Designing a minibinder for a Eubacteriales 4Fe-4S domain-containing protein

The binder covers a patch of helices and neighbouring loops on its target, a 4Fe-4S domain-containing protein from Eubacteriales. This surface offers tyrosine rings and aliphatic side chains for packing, along with positively charged lysines.

Target sequence: MYLNYISLQEIQPCSTVDAKFGIIAGLSDGIKDIMPYINGINPTAVYNQKQGWISFRIRQRIITLYDQELKGVYLLSETDAYEILDYVRDMINDLDSKRDEIVPDYTVAKMPSYVDIYKLLPKTNCRKCGEVTCLAFSGKLLTGMTKMEKCTPIFEESYQIERFEIDQVMALYGYKD

Starting binder, 63 residues: PLEVGDVFTGDEVIAVLEELDIEDAEFLDKNTIELEAEYDGYIYIFIHNFDTNTLEVIEVRPA

Modelled complex:
Amino acid sequence: MYLNYISLQEIQPCSTVDAKFGIIAGLSDGIKDIMPYINGINPTAVYNQKQGWISFRIRQRIITLYDQELKGVYLLSETDAYEILDYVRDMINDLDSKRDEIVPDYTVAKMPSYVDIYKLLPKTNCRKCGEVTCLAFSGKLLTGMTKMEKCTPIFEESYQIERFEIDQVMALYGYKD
Amino acid sequence: PLEVGDVFTGDEVIAVLEELDIEDAEFLDKNTIELEAEYDGYIYIFIHNFDTNTLEVIEVRPA
Repeated sequence: MYLNYISLQEIQPCSTVDAKFGIIAGLSDGIKDIMPYINGINPTAVYNQKQGWISFRIRQRIITLYDQELKGVYLLSETDAYEILDYVRDMINDLDSKRDEIVPDYTVAKMPSYVDIYKLLPKTNCRKCGEVTCLAFSGKLLTGMTKMEKCTPIFEESYQIERFEIDQVMALYGYKD
Repeated sequence: PLEVGDVFTGDEVIAVLEELDIEDAEFLDKNTIELEAEYDGYIYIFIHNFDTNTLEVIEVRPA
């Protein structure tokens, strides 16, 4: 077997989304060689070959794979986490067995910019976060100089999708919450 | 095409930014971003200052 098991190491509530969980898991084997194959078949994938990770979605969940580590957000429960880890292990092993049938994609994804974050913000410039504009907030958010919690309007139910999208960008930049 | 020294302010800043294909952005300090973007066959380098709400062209070259 290419990947023998994935072990759940940490699970904790997401700070920005109620009733969802973030996880960290260890992989038994190095899997960086399969990443181009994930990138080739998954339209949600964001691949950074130079830094050695790939991120993709399983419905609303965001999964980020490193050579021997997995991080996930928006898991529904501990039970969901174990089911997702088994699914990811099986998917990786299935891709490994089918390399001849899959065209690997080595294209490095373009990283979302602070303008992409800005597009997801309320754009009211209400200054509740302490910034003069939502555009300034987006820039400071991406540098780790502020936190998404400072933008209280984005926690309204109508912005659930936008919060999810911003969290994905922040995870790609290494600013987990 | 834009020229070196062109400066956008106010509402112009986001209007320009939304048209760009931003390839890279580097934070020079907590209030200043240097960004590289492609638009209409040219590559531009901008300085975006959040304090002054300005976007300045500092380099232009063909893509």

Every structure and outcome here is computed, and none comes from a binding measurement. Each candidate makes substitutions in the incumbent, the best binder so far, and is compared with it. Substitutions carry forward only when a candidate becomes the incumbent.

Candidate 1. What does H48I do to a strand histidine that hydrogen-bonds to target Tyr114 and rests against both it and Leu135?

Prediction: The modelled interaction gets weaker. No reliable binding pose emerges, perhaps because isoleucine supplies neither the hydrogen bond nor the flat ring.

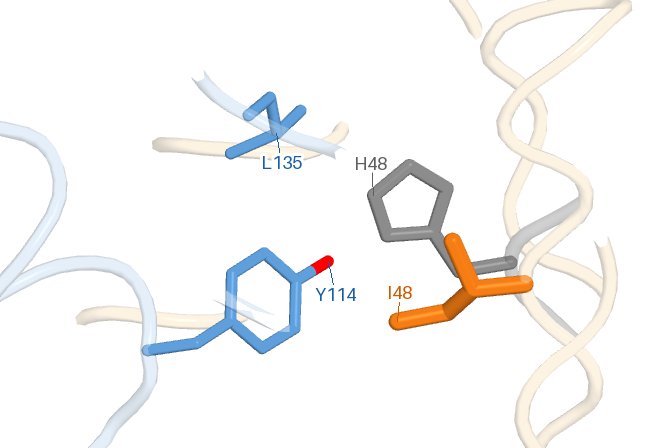
H48I beside target Tyr114 and Leu135, with the old side chain gray, the new one orange and target residues blue. Only one of the repeated predictions is pictured each time, with dashes for its possible hydrogen bonds; only those that persist from model to model count as bonds in the text.

Candidate 2. Binder Lys30, in a loop, lies against target Met145. How does K30F fare?

Prediction: This is expected to be a weaker binder. Its placement becomes uncertain; a rigid ring may fit poorly where a flexible, polar side chain sits.

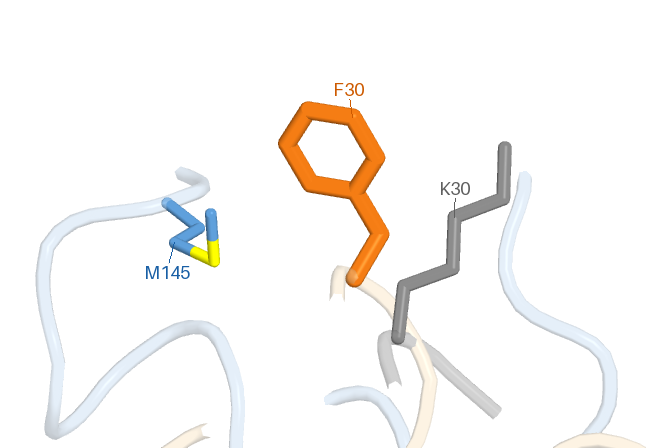
K30F with target Met145.

Candidate 3. What follows from A25Q, at a strand alanine touching target Tyr114?

Prediction: Computed binding goes up, and this becomes the incumbent. Gln25 contacts target Ser113 and hydrogen-bonds to Tyr173 and the Tyr114 backbone. The gain probably comes from an amide reaching polar partners that alanine cannot.

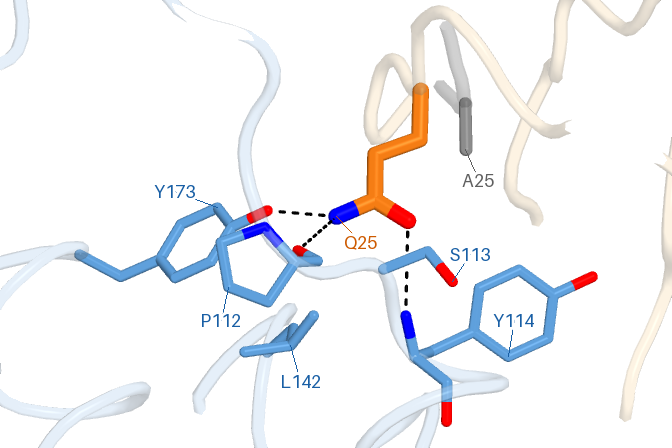
A25Q among target Pro112, Ser113, Tyr114, Leu142 and Tyr173.

Candidate 4. On the same strand, binder Asp21 forms a salt bridge with target Lys110. What is the effect of D21Q?

Prediction: The substitution is predicted to be tolerated, and the incumbent stays. Gln21 only grazes Lys110, suggesting that the salt bridge is dispensable when a polar residue takes its place.

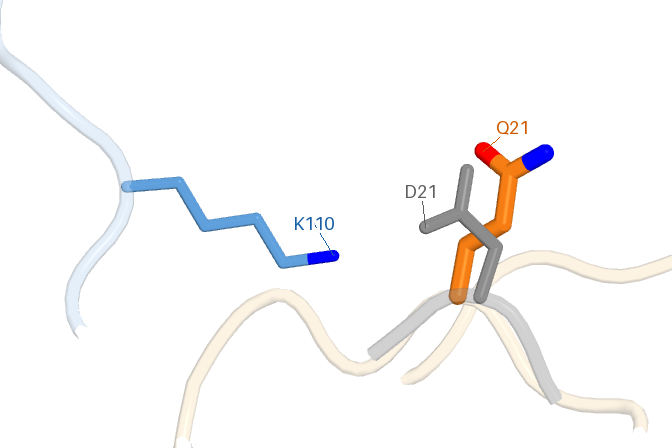
D21Q with target Lys110.

Candidate 5. How does K30N affect the loop where the binder's lysine meets target Met145?

Prediction: Computed binding stays about level, so the substitution is not kept. Asn30 also touches Met145, a contact that apparently needs no positive charge.

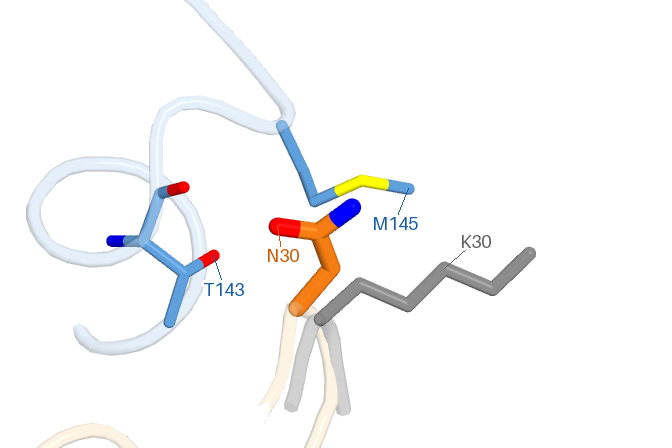
K30N beside target Thr143 and Met145.

Candidate 6. What about D24E, at a strand aspartate with no lasting target contact?

Prediction: It is predicted to be harmless, without displacing the incumbent. Glutamate keeps the charge and likewise finds no steady partner, which probably explains the result.

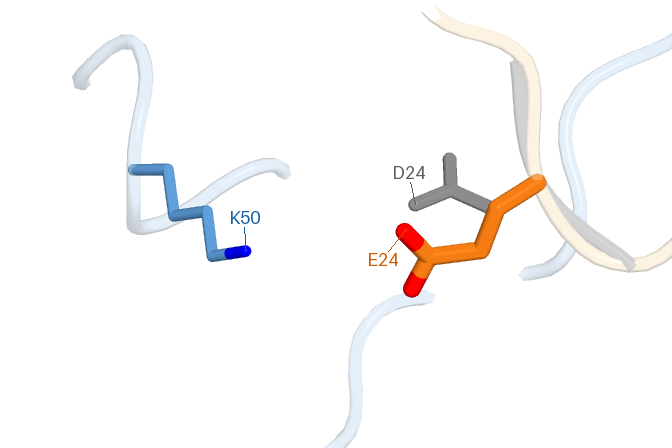
D24E with target Lys50.

Candidate 7. Binder Asn31 hydrogen-bonds from a loop to target Lys140. What does N31D bring?

Prediction: The modelled interaction is about as strong, and the incumbent stands. Asp31 forms a salt bridge with Lys140, but binder Glu23 loses its bridge to target Lys110, so the two effects may cancel.

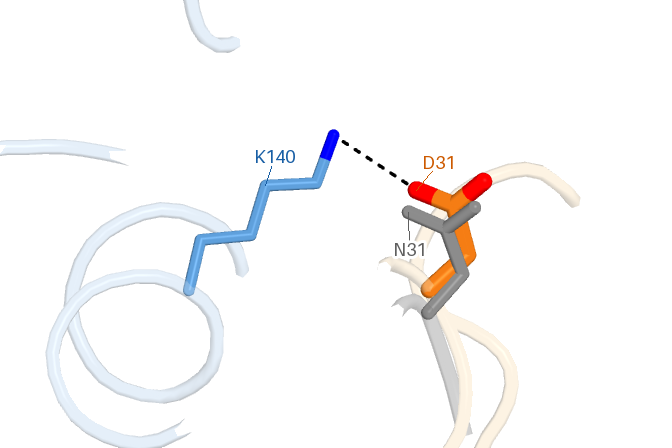
N31D with target Lys140.

Candidate 8. What happens with D51Q, at a loop aspartate lacking a regular target partner?

Prediction: Computed binding hardly moves, and Asp51 stays. Gln51 makes no steady contact either. The bridge from binder Glu23 to target Lys110 disappears again, apparently at little cost.

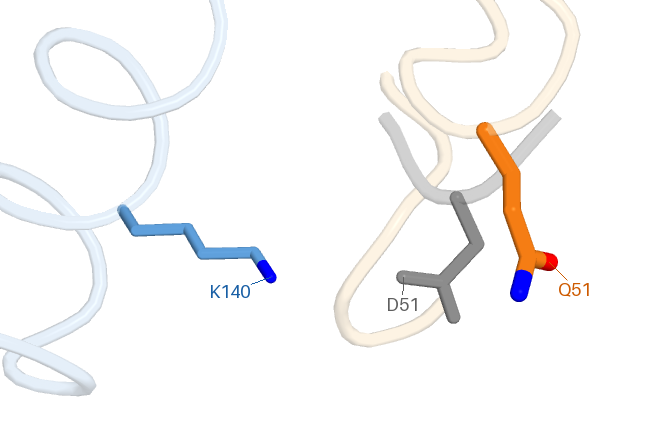
D51Q with target Lys140.

Candidate 9. On the binder's strands, Glu23 pairs with target Lys110 and Leu35 leans on target Tyr114. How do E23R and L35Y act together?

Prediction: The pair is predicted to be very damaging. No dependable pose is found. Arginine could repel Lys110 and tyrosine could crowd Tyr114, but their effects cannot be separated.

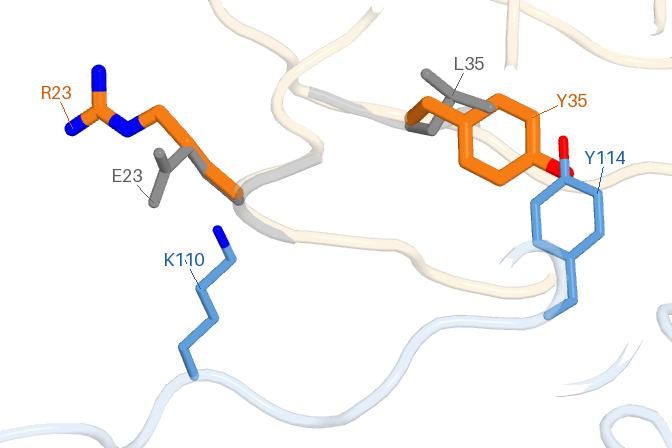
E23R and L35Y overlaid on the earlier design's pose, with target Lys110 and Tyr114.

Candidate 10. The binder's helical Leu17 touches target Val115 and Leu135, while its loop residue Phe50 touches target Tyr114, Ala136 and Gly139. What comes of L17W with F50S?

Prediction: Computed binding goes down sharply. The binder cannot be placed with confidence. Tryptophan may be too bulky, serine may give up too much nonpolar packing, or both.

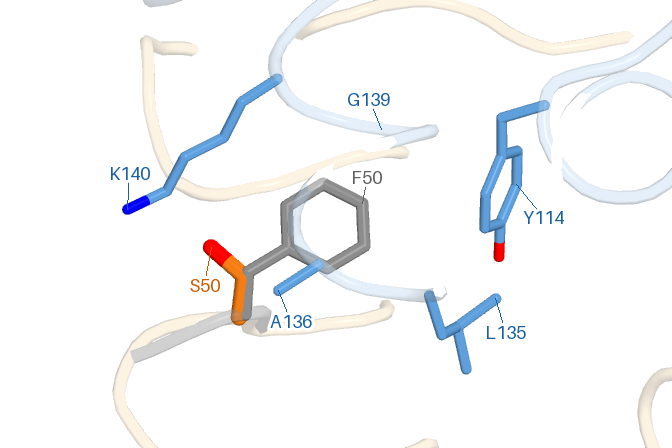
F50S overlaid on the earlier design's pose, with target Tyr114, Leu135, Ala136, Gly139 and Lys140.

Candidate 11. What do N31A and F50I do in the binder's loops, where Asn31 hydrogen-bonds to target Lys140 and Phe50 meets target Tyr114, Ala136 and Gly139?

Prediction: Together they are predicted to be advantageous, and both join the incumbent. Ala31 has no steady target contact, while Ile50 sits against Ala136 and Lys140. A compact hydrophobic side chain may suit this helix surface, though neither substitution can be credited alone.

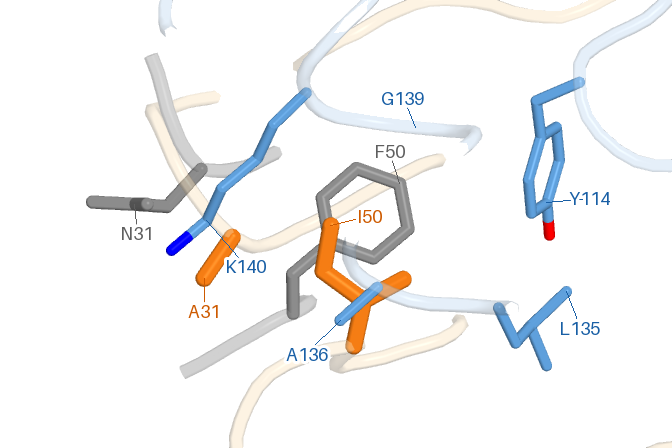
N31A and F50I with target Tyr114, Leu135, Ala136, Gly139 and Lys140.

Candidate 12. Binder Glu23 now only brushes target Lys110. Where does E23Q lead?

Prediction: The modelled interaction is essentially unchanged, and Glu23 remains. Gln23 touches Lys110 just as lightly, so the charge seems to contribute little in this incumbent.

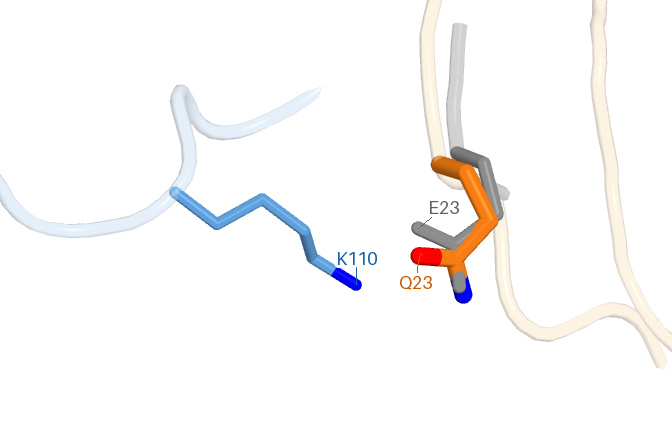
E23Q with target Lys110.

Candidate 13. What does D21L do at the strand aspartate that is salt-bridged to target Lys110?

Prediction: This is expected to be a much weaker binder. Its pose is unresolved. Since glutamine is tolerated here, lost charge alone is an unlikely cause; a nonpolar side chain may be unsuitable beside the lysine's charged tip.

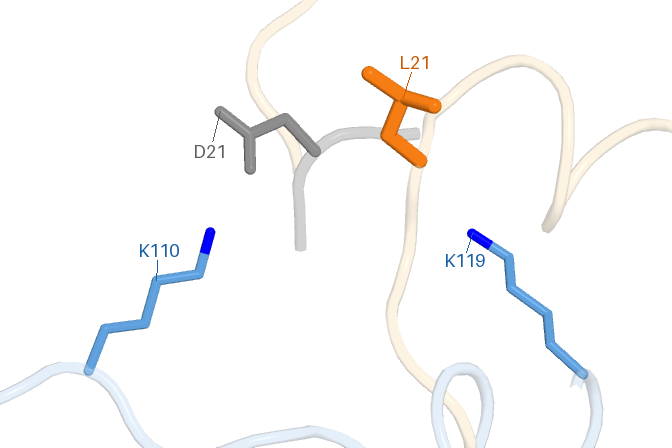
D21L overlaid on the earlier design's pose, with target Lys110 and Lys119.

Candidate 14. Binder Lys30 still rests against target Met145. How does K30N fare with Ala31 and Ile50 in place?

Prediction: The modelled interaction gets stronger, giving a new incumbent. Asn30 keeps the Met145 contact, so contacts do not explain the gain. Its neutral result in candidate 5 suggests that the altered loops matter.

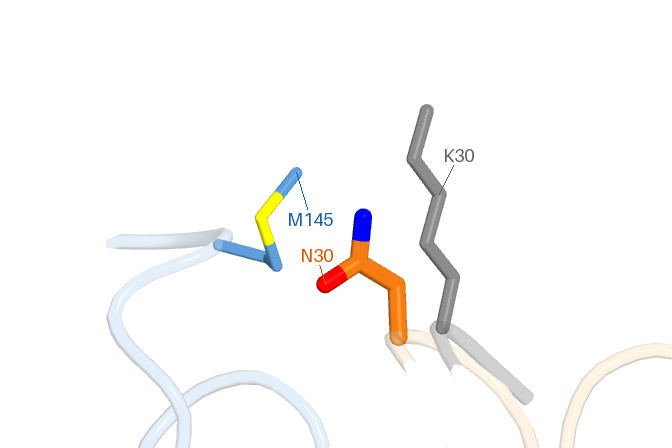
K30N with target Met145.

Candidate 15. What results from L35E, at the strand leucine lying against target Tyr114?

Prediction: The substitution is predicted to be very harmful. Glu35 touches and hydrogen-bonds to Tyr114, but binder Gln25 loses its bond to that residue's backbone. Binder Leu17 and Ile22 also part from target Leu135 and Ser113, respectively. Partly burying a charge probably costs more than the new bond returns.

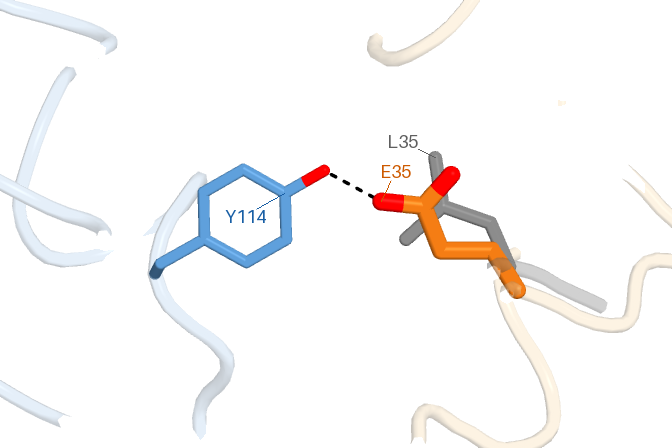
L35E with target Tyr114.

Candidate 16. In its loop, binder Asp51 now forms a salt bridge with target Lys140 and lies near the like-charged target Glu131. What does D51K do?

Prediction: The modelled interaction gets far weaker. Lys51 finds no steady partner, and binder Ile50 loses contact with Lys140. Given the earlier tolerance of neutral glutamine, repulsion from Lys140 is a plausible cause.

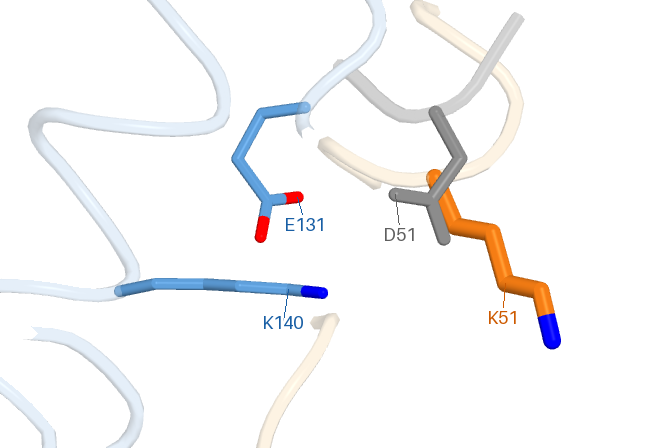
D51K with target Glu131 and Lys140.

Candidate 17. How does L35V fare at the strand position where leucine contacts target Tyr114?

Prediction: It is predicted to be helpful and is carried forward. Val35 still touches Tyr114. Binder Ile14, Gln25 and Phe27 gain contacts with target Val115, Tyr114 and Lys140, respectively, while binder Leu17 leaves target Val115 and Leu135, and Phe27 leaves target Leu142. Valine, smaller and well suited to strands, may let the surfaces settle into a better fit.

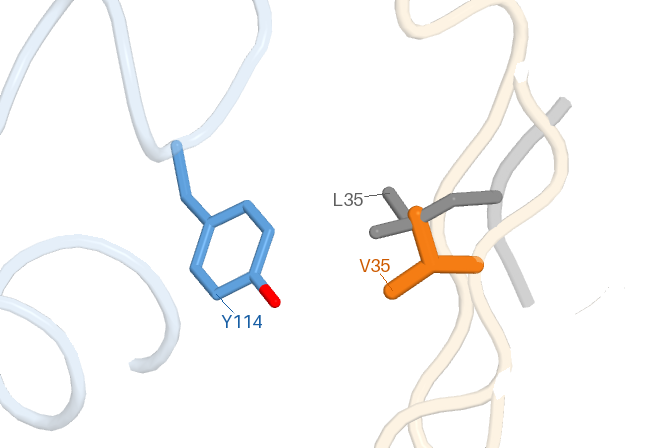
L35V with target Tyr114.

Candidate 17 is the best design overall, combining A25Q, K30N, N31A, L35V and F50I. It is expected to be a much stronger binder than the starting design, and its interface is modelled with confidence.

Final sequence: PLEVGDVFTGDEVIAVLEELDIEDQEFLDNATIEVEAEYDGYIYIFIHNIDTNTLEVIEVRPA

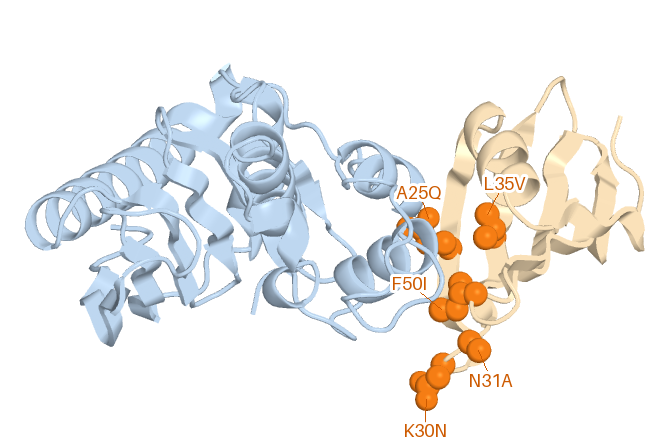
The final complex, with the target pale blue, the binder pale orange and side chains that differ from the start as orange spheres.

The predictions favor a binder built around target Tyr114. Binder His48 supplies a ring and a hydrogen bond, Ile33 and Val35 supply aliphatic packing, and the Gln25 amide bonds to the backbone of target Pro112 and Tyr114. Hydrophobic binder residues extend this centre: Ile14 against target Val115, Tyr118 and Leu135; Ile22 against Ser113 and Val115; Phe27 against Gly139, Lys140, Thr143 and Met145; and Ile50 against Ala136 and Lys140.

Near target Lys110, they favor acidic or neutral polar residues at binder positions 21 and 23. In the loops, they favor Asn30 once Ala31 and Ile50 are present. They argue against isoleucine at binder position 48, phenylalanine at 30, leucine at 21, a negative charge at 35 and a positive charge at 51, as well as the pairs E23R with L35Y and L17W with F50S.